User: The target is an acyltransferase from Cyanobacteriota.

Target sequence: MRYQISCPGLPLAVYREVAAHLRQVTGVKADLLPQTSQQFDYNQSQVGGLWIEYGETADKVERERVKQILSYYQNRYGAWEEDTSDGEPQLT

Starting nanobody, numbered sequentially along the chain: EVQLVESGGGLVQAGGSLRLFCAASGFTVGNSPMAWLRQAPGKRREWVALIRVSGRTRYADSVKDRFTISRDNAKNTVSLQMNSLKPEDTAIYFCARISVIKGDLWGQGTQVTVSS

Computed backbone of the complex, before any changes:
Amino acid sequence: MRYQISCPGLPLAVYREVAAHLRQVTGVKADLLPQTSQQFDYNQSQVGGLWIEYGETADKVERERVKQILSYYQNRYGAWEEDTSDGEPQLT
Amino acid sequence: EVQLVESGGGLVQAGGSLRLFCAASGFTVGNSPMAWLRQAPGKRREWVALIRVSGRTRYADSVKDRFTISRDNAKNTVSLQMNSLKPEDTAIYFCARISVIKGDLWGQGTQVTVSS
């Protein structure tokens, strides 16, 4: 399962910083999502958000670390909007 | 305290229908993706149905066109309508809230048994 998150107006540099922090957590994959807005906004970032995926080695401790990272950025830049990918959920 | 409680499970003959309910407390179901999963005896847990914050739904291929997930924001519940049930649908069914921010949450599950 891939989680998808976004923060309206978040700069590309900050998205890159968040992804980098998340990737340092054992068993965590993360990368940027392209902008897919139906409304044109040439003033905004080319990034539509982040996806996050937990691998086999990411247990409760690693998942808590991810929550802490995301909470830090939420407190600084505004609430994360979250959903899931269109793909089939990955369980376990 | 956040909690999910499943209900509506039971014994049904093949070809029959059941409706499962999931009552949430401590959070609002409309603000997170919600899912139904199932685990048959001796098998790995598998996802069944997903409803997104937007209300868009997705289903596992094995249940597509037979099961319908829905959400009632006023009652703070998620439900699963299961039609044309087969013996292979026999499992414990779990309701889940999907959140990387808050962590995934599962209920205790409700047993569904489909006899031939």
């Amino acid at each position: 399962m891939r989680y998808q998150i976004s923060c309206p107006g978040l700069p590309l540099a900050v998205y890159r910083e968040v992804a980098a922090h998340l990737r340092q957590v054992t068993g965590v994959k993360a990368d940027l999502l392209p902008q897919t807005s139906q409304q044109f906004d040439y003033n905004q970032s080319q990034v539509g958000g982040l996806w996050i995926e937990y691998g086999e080695t990411a247990d409760k401790v690693e998942r808590e670390r991810v929550k802490q990272i995301l909470s830090y950025y939420q407190n600084r830049y505004g609430a994360w909007e979250e959903d899931t990918s269109d793909g089939e959920p990955q369980l376990t | 305290e956040v909690q999910l409680v499943e209900s509506g499970g039971g014994l049904v003959q093949a070809g029959g229908s059941l409706r499962l309910f999931c009552a949430a407390s401590g959070f609002t179901v409309g603000n997170s993706p919600m899912a139904w999963l199932r685990q048959a005896p001796g098998k790995r847990r598998e996802w069944v149905a997903l409803i997104r914050v937007s209300g868009r739904t997705r289903y596992a291929d094995s249940v597509k066109d037979r099961f319908t997930i829905s959400r009632d924001n006023a009652k703070n519940t998620v439900s699963l309508q299961m039609n044309s049930l087969k013996p292979e649908d026999t499992a414990i069914y779990f309701c889940a809230r999907i959140s990387v921010i808050k962590g995934d949450l599962w209920g205790q599950g409700t047993q569904v048994t489909v006899s031939s």

Every structure here, and every gain, loss or lack of change, is computed rather than measured.

What does mutating the binder's isoleucine 101 to glutamate do?

Reply: Predicted binding is greatly reduced. Ile101, in CDR3, rests against target Leu70, Trp80 and Glu82, whereas the mutant has no reliable pose. A negative charge probably suits neither the hydrophobic pair nor the acid. The starting design remains the template.

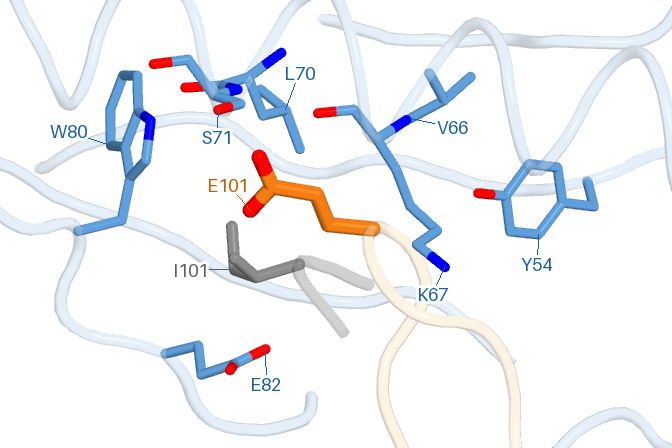
Isoleucine 101 to glutamate, overlaid on the earlier pose, with the old side chain gray, the new one orange and target residues, including Leu70, Trp80 and Glu82, blue. Dashes in these pictures mark polar contacts in a single prediction; a bond that most other predictions lack is treated as absent in the text.

User: What about leucine 50 to phenylalanine, arginine 58 to glycine and serine 99 to alanine?

Reply: The modelled interaction gets weaker. In CDR2, Phe50 reaches target Gly87, but Arg58's hydrogen bond to the target's Asp86 backbone disappears, as does Ser99's to target Glu82. Binder Arg52 also loses its salt bridge to Asp86. These losses may outweigh a new bond from the binder's Ile101 backbone to Glu82.

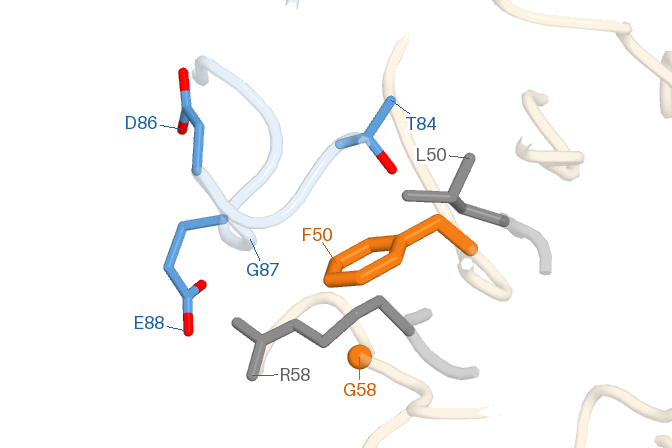
Leucine 50 to phenylalanine and arginine 58 to glycine, near target Asp86 and Gly87.

User: And serine 99 to arginine?

Reply: It is expected to hurt badly. Ser99 hydrogen-bonds to target Glu82, and the mutant cannot be placed confidently. Arginine may be too long here, despite its complementary charge.

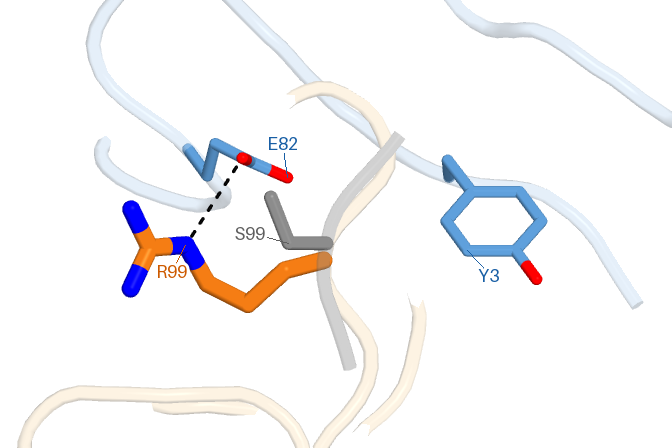
Serine 99 to arginine, beside target Tyr3 and Glu82.

User: How does glycine 103 to alanine fare?

Reply: This mutant is far less likely to bind, by the model, and its pose is uncertain. Gly103 only grazes target Lys67, so contacts don't explain it. CDR3 may need glycine's backbone freedom.

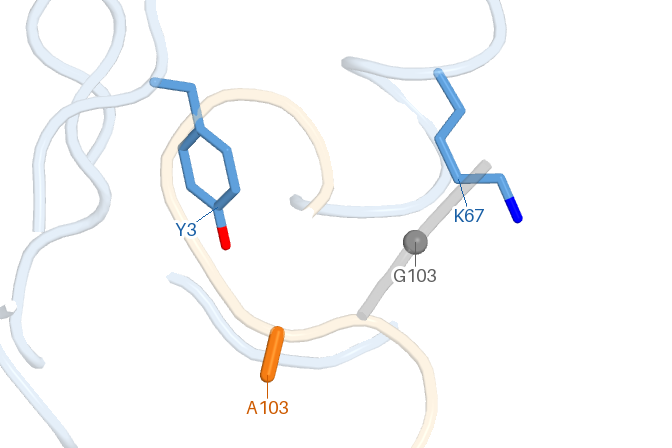
Glycine 103 to alanine, overlaid on the earlier pose near target Tyr3 and Lys67.

User: Lysine 102 to serine with aspartate 104 to phenylalanine?

Reply: Predicted binding is improved, and this becomes the template. The contacts don't show why: Lys102's backbone bond to target Lys67 and Asp104's hydrogen bond to target Tyr3 both go, and Phe104 finds no lasting partner. Removing a positive charge near Lys67 might help, but neither mutation is isolated here.

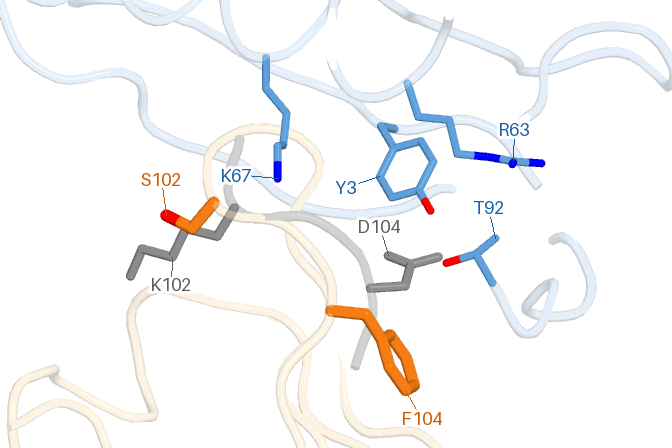
Lysine 102 to serine and aspartate 104 to phenylalanine, near target Tyr3 and Lys67.

User: What happens with proline 33 to isoleucine and arginine 52 to histidine?

Reply: The pair is predicted to impair binding severely. Ile33, in CDR1, keeps proline's contacts with target Asp83 and Thr84 and adds Glu82. His52 trades the salt bridge with target Asp86 for a hydrogen bond to Asp83. Although binder Arg58 now bridges to Asp86, binder Val53 and Ser54 lose their backbone bonds to Asp83, which may loosen CDR2.

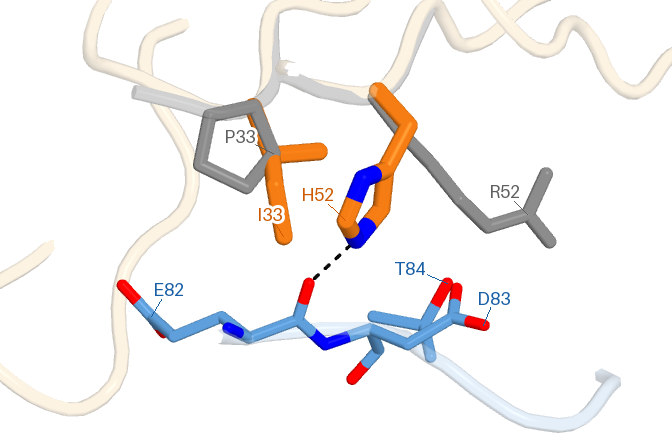
Proline 33 to isoleucine and arginine 52 to histidine near target Asp83, with the old binder overlaid on the new pose.

User: Serine 54 to glycine, glycine 103 to phenylalanine and phenylalanine 104 to leucine?

Reply: Predicted binding falls sharply, leaving no dependable pose. In the template, Ser54's backbone bonds to target Asp83, while the other two hardly engage. Replacing Gly103 is a plausible cause, given the alanine result.

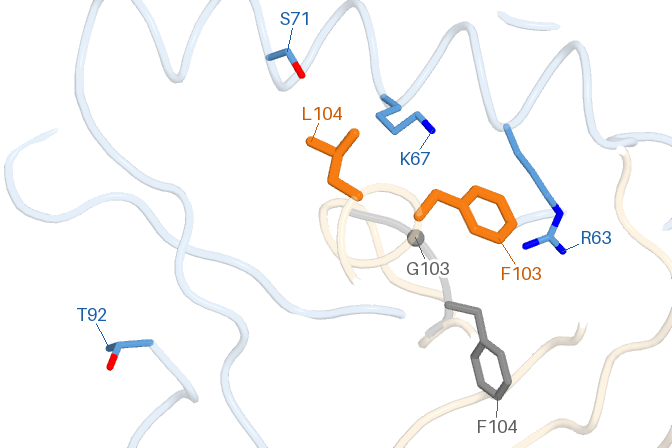
Glycine 103 to phenylalanine and phenylalanine 104 to leucine, near target Arg63 and Lys67.

User: How about leucine 50 to isoleucine with arginine 52 to histidine?

Reply: The modelled interaction gets much weaker. Ile50 settles against target Pro89, and His52 hydrogen-bonds to target Asp83 and Thr84. Yet both histidine mutants lose Arg52's salt bridge to target Asp86 and binder Ser54's bond to Asp83, suggesting that the new contacts are poor substitutes.

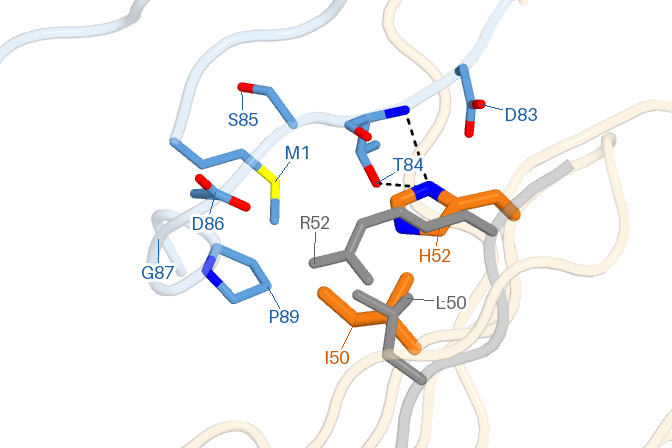
Leucine 50 to isoleucine and arginine 52 to histidine, near target Asp83, Thr84 and Pro89.

User: Arginine 52 to serine and glycine 103 to tyrosine?

Reply: Together they are expected to hurt greatly. Ser52 gives up the bridge to target Asp86 and merely brushes Asp83, while Tyr103 skims target Lys60 and Lys67. Losing the charge, the glycine or both could be responsible.

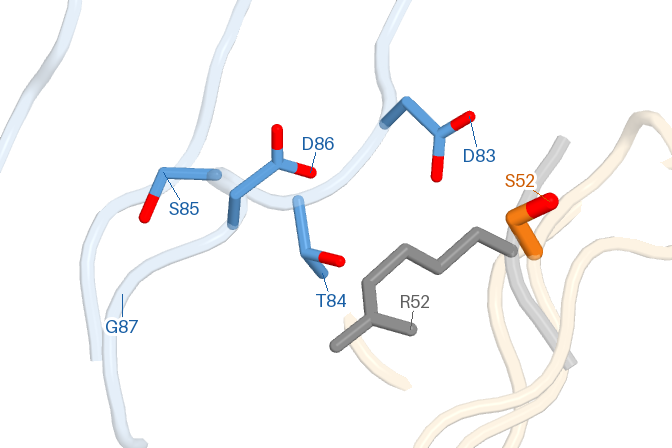
Arginine 52 to serine, beside target Asp83 and Asp86.

User: What do valine 53 to phenylalanine and isoleucine 101 to tyrosine do?

Reply: They make binding much less likely, by the model. Val53 lies against target Asp83, and Ile101 against target Trp80 and Glu82. Aromatic rings may crowd these sites, though there is no trustworthy mutant pose to check.

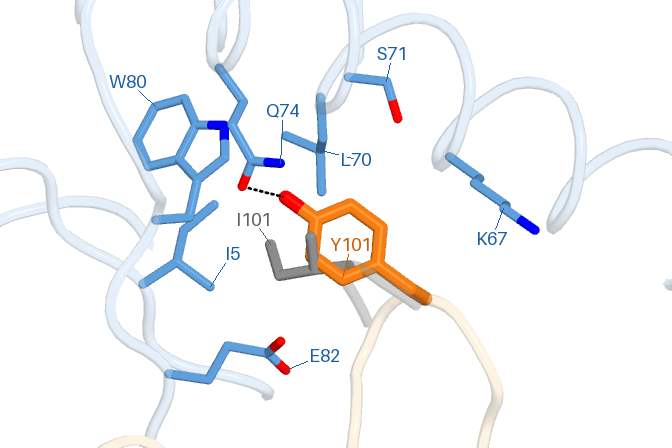
Isoleucine 101 to tyrosine, near target Leu70, Trp80 and Glu82.

User: And asparagine 31 to valine with valine 100 to alanine?

Reply: Predicted binding is reduced. Val100 fills a pocket of target Tyr3, Ile52, Tyr54 and Leu70. Alanine keeps the backbone bond to target Glu82 but reaches only Tyr3 in that pocket. Either residue at binder position 31 just grazes Glu82, so lost hydrophobic packing is the likelier cause.

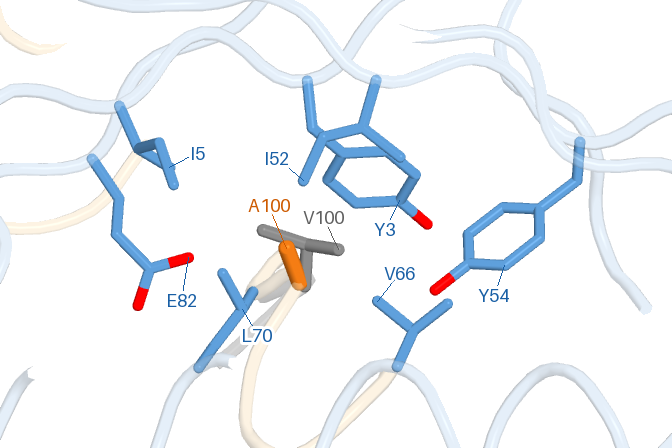
Valine 100 to alanine, among target Tyr3, Ile52, Tyr54 and Leu70.

User: What about arginine 58 to phenylalanine?

Reply: It is predicted to impair binding heavily. The ring lies along target Gly87, Glu88 and Pro89, but that apparently cannot replace arginine's salt bridge to Glu88 and hydrogen bond to the target's Asp86 backbone in this template.

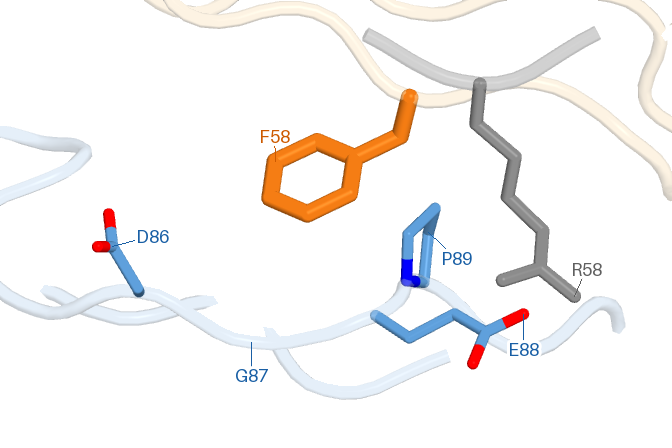
Arginine 58 to phenylalanine, beside target Asp86 through Pro89.

User: Asparagine 31 to lysine, arginine 52 to lysine and arginine 58 to phenylalanine?

Reply: The modelled interaction gets stronger, making this the new template. Lys52 keeps the salt bridge to target Asp86, leans on Asp83 and hydrogen-bonds to the Thr84 backbone. Phe58 rests on Asp86, while Lys31 hardly meets target Glu82. Since Phe58 alone is unfavorable, one or both lysines seem to compensate, and the contacts point toward Lys52.

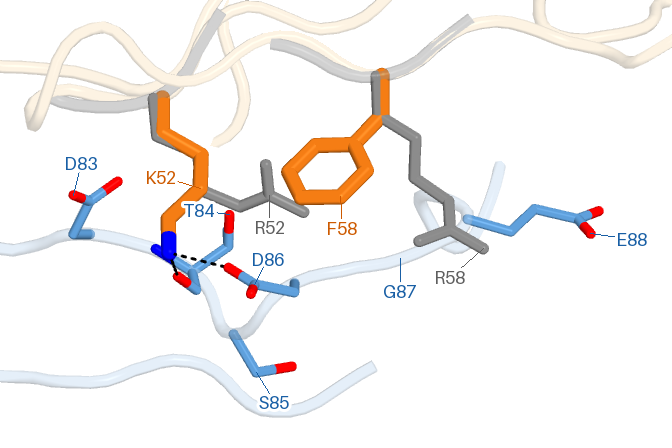
Arginine 52 to lysine and arginine 58 to phenylalanine, near target Asp83, Thr84 and Asp86.

User: How do proline 33 to isoleucine, valine 100 to isoleucine and serine 102 to alanine fare?

Reply: Predicted binding drops steeply, which the contacts don't explain. Positions 33 and 102 keep their partners, Ile100 adds target Val66, and binder Leu50 and Ile101 gain packing. Both Ile33 mutants fare badly, hinting that proline's rigidity matters, though that mutation never appears alone.

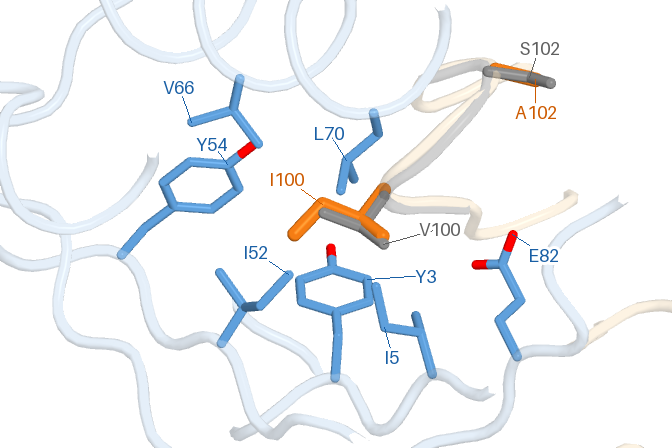
Valine 100 to isoleucine and serine 102 to alanine, with target Tyr54, Val66 and Leu70.

User: Leucine 50 to glutamate, phenylalanine 58 to isoleucine and isoleucine 101 to leucine?

Reply: By the model, this mutant is far less likely to bind, and it has no settled pose. In the template, Leu50 brushes target Thr84 and Gly87, Phe58 meets target Asp86, and Ile101 meets target Trp80 and Glu82. Glu50 may be repelled by this acidic stretch, though either shape change could also contribute.

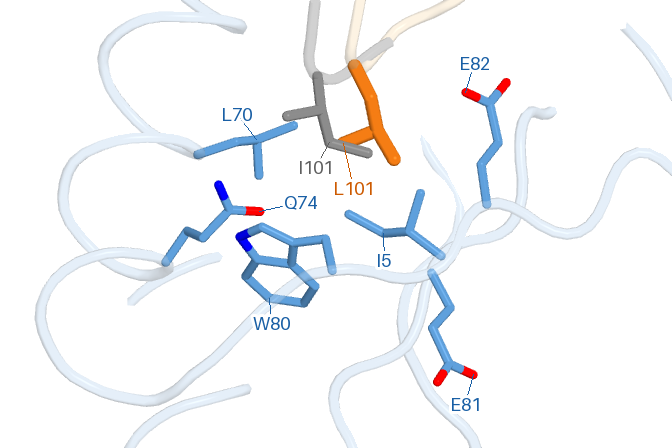
Isoleucine 101 to leucine, near target Trp80 and Glu82.

User: What about leucine 50 to phenylalanine, isoleucine 98 to lysine and serine 99 to leucine?

Reply: They are expected to hurt severely, and no convincing pose emerges. Lys98 puts a charge where isoleucine contacts target Tyr3, and Leu99 lacks the hydroxyl that bonds to target Glu82. Either could matter, as could the bulkier Phe50.

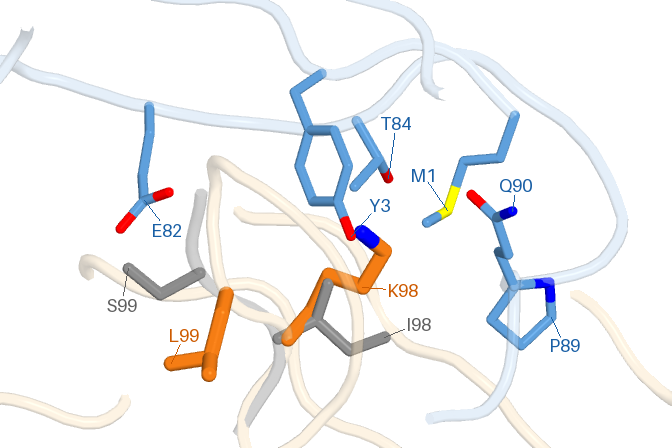
Isoleucine 98 to lysine and serine 99 to leucine, overlaid on the earlier pose near target Tyr3 and Glu82.

User: And lysine 31 to alanine with proline 33 to glutamate?

Reply: The modelled interaction weakens greatly, leaving the pose uncertain. Lys31 sits near target Glu82, and Pro33 against target Asp83 and Thr84. Removing a positive charge and adding a negative one plausibly repels these acids.

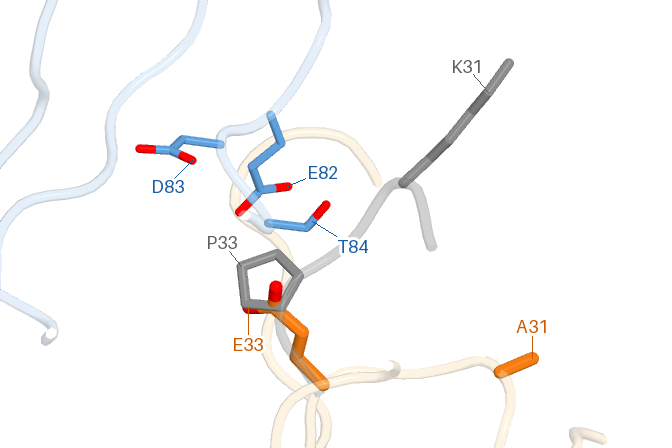
Lysine 31 to alanine and proline 33 to glutamate, near target Glu82, Asp83 and Thr84.

User: What does phenylalanine 104 to aspartate do?

Reply: It is predicted to improve binding and is carried forward. Phe104 only grazes target Gln90, whereas Asp104 restores the hydrogen bond to target Tyr3. Binder Ser32 gains a bond to target Glu82, and binder Phe58 and Ile98 reach target Gly87 and Met1 respectively, though binder Trp47 leaves target Leu91. This suggests that Ser102 accounts for the earlier paired gain, although the backgrounds differ.

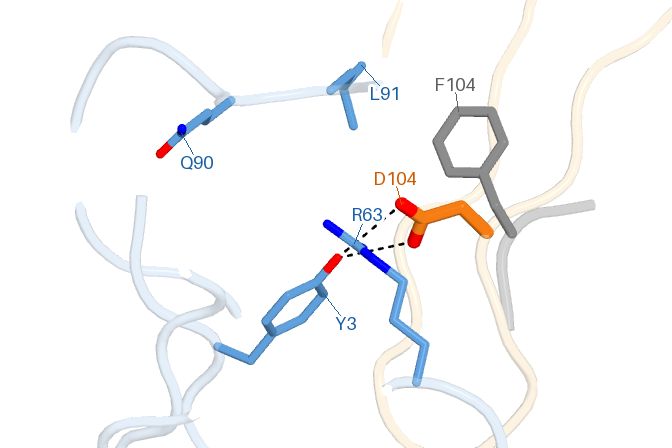
Phenylalanine 104 to aspartate, near target Tyr3 and Gln90.

User: Which design is best overall?

Reply: That mutant, whose predicted binding is far better than the starting design's. It carries asparagine 31 to lysine, arginine 52 to lysine, arginine 58 to phenylalanine and lysine 102 to serine, and its interface is confidently modelled.

Final sequence: EVQLVESGGGLVQAGGSLRLFCAASGFTVGKSPMAWLRQAPGKRREWVALIKVSGRTFYADSVKDRFTISRDNAKNTVSLQMNSLKPEDTAIYFCARISVISGDLWGQGTQVTVSS

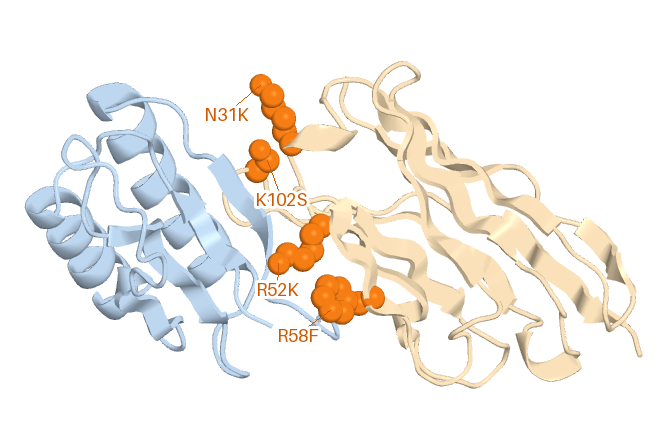
The whole final complex, with the target pale blue, the binder pale orange and side chains that differ from the start as orange spheres.

User: What does this target want from a binder?

Reply: The predictions favor hydrophobic anchors in CDR3: Val100 in the target pocket of Tyr3, Ile52, Tyr54 and Leu70, Ile101 against target Ile5 and Trp80, and Ile98 against target Met1, Tyr3 and Leu91. Small polar side chains surround them, with binder Ser32 and Ser99 bonding to target Glu82, and binder Asp104 to target Tyr3.

Along the target's acidic stretch, they favor a positive residue at binder position 52 that pairs with target Asp86, as binder Arg56 also does. Binder Pro33 and the backbones of Val53 and Ser54 hold target Asp83, while framework Leu37, Trp47 and Trp106 cover the target's tail. Binder Phe58 is favored only in the company of Lys31 and Lys52, and serine appears preferable to lysine at 102.

In the binder, they argue against replacing Gly103, or putting arginine at 99 or glutamate at 101. Less certainly, because the mutations come in groups, they disfavor acids at 33 and 50, losing the charge at 52, and shrinking Val100.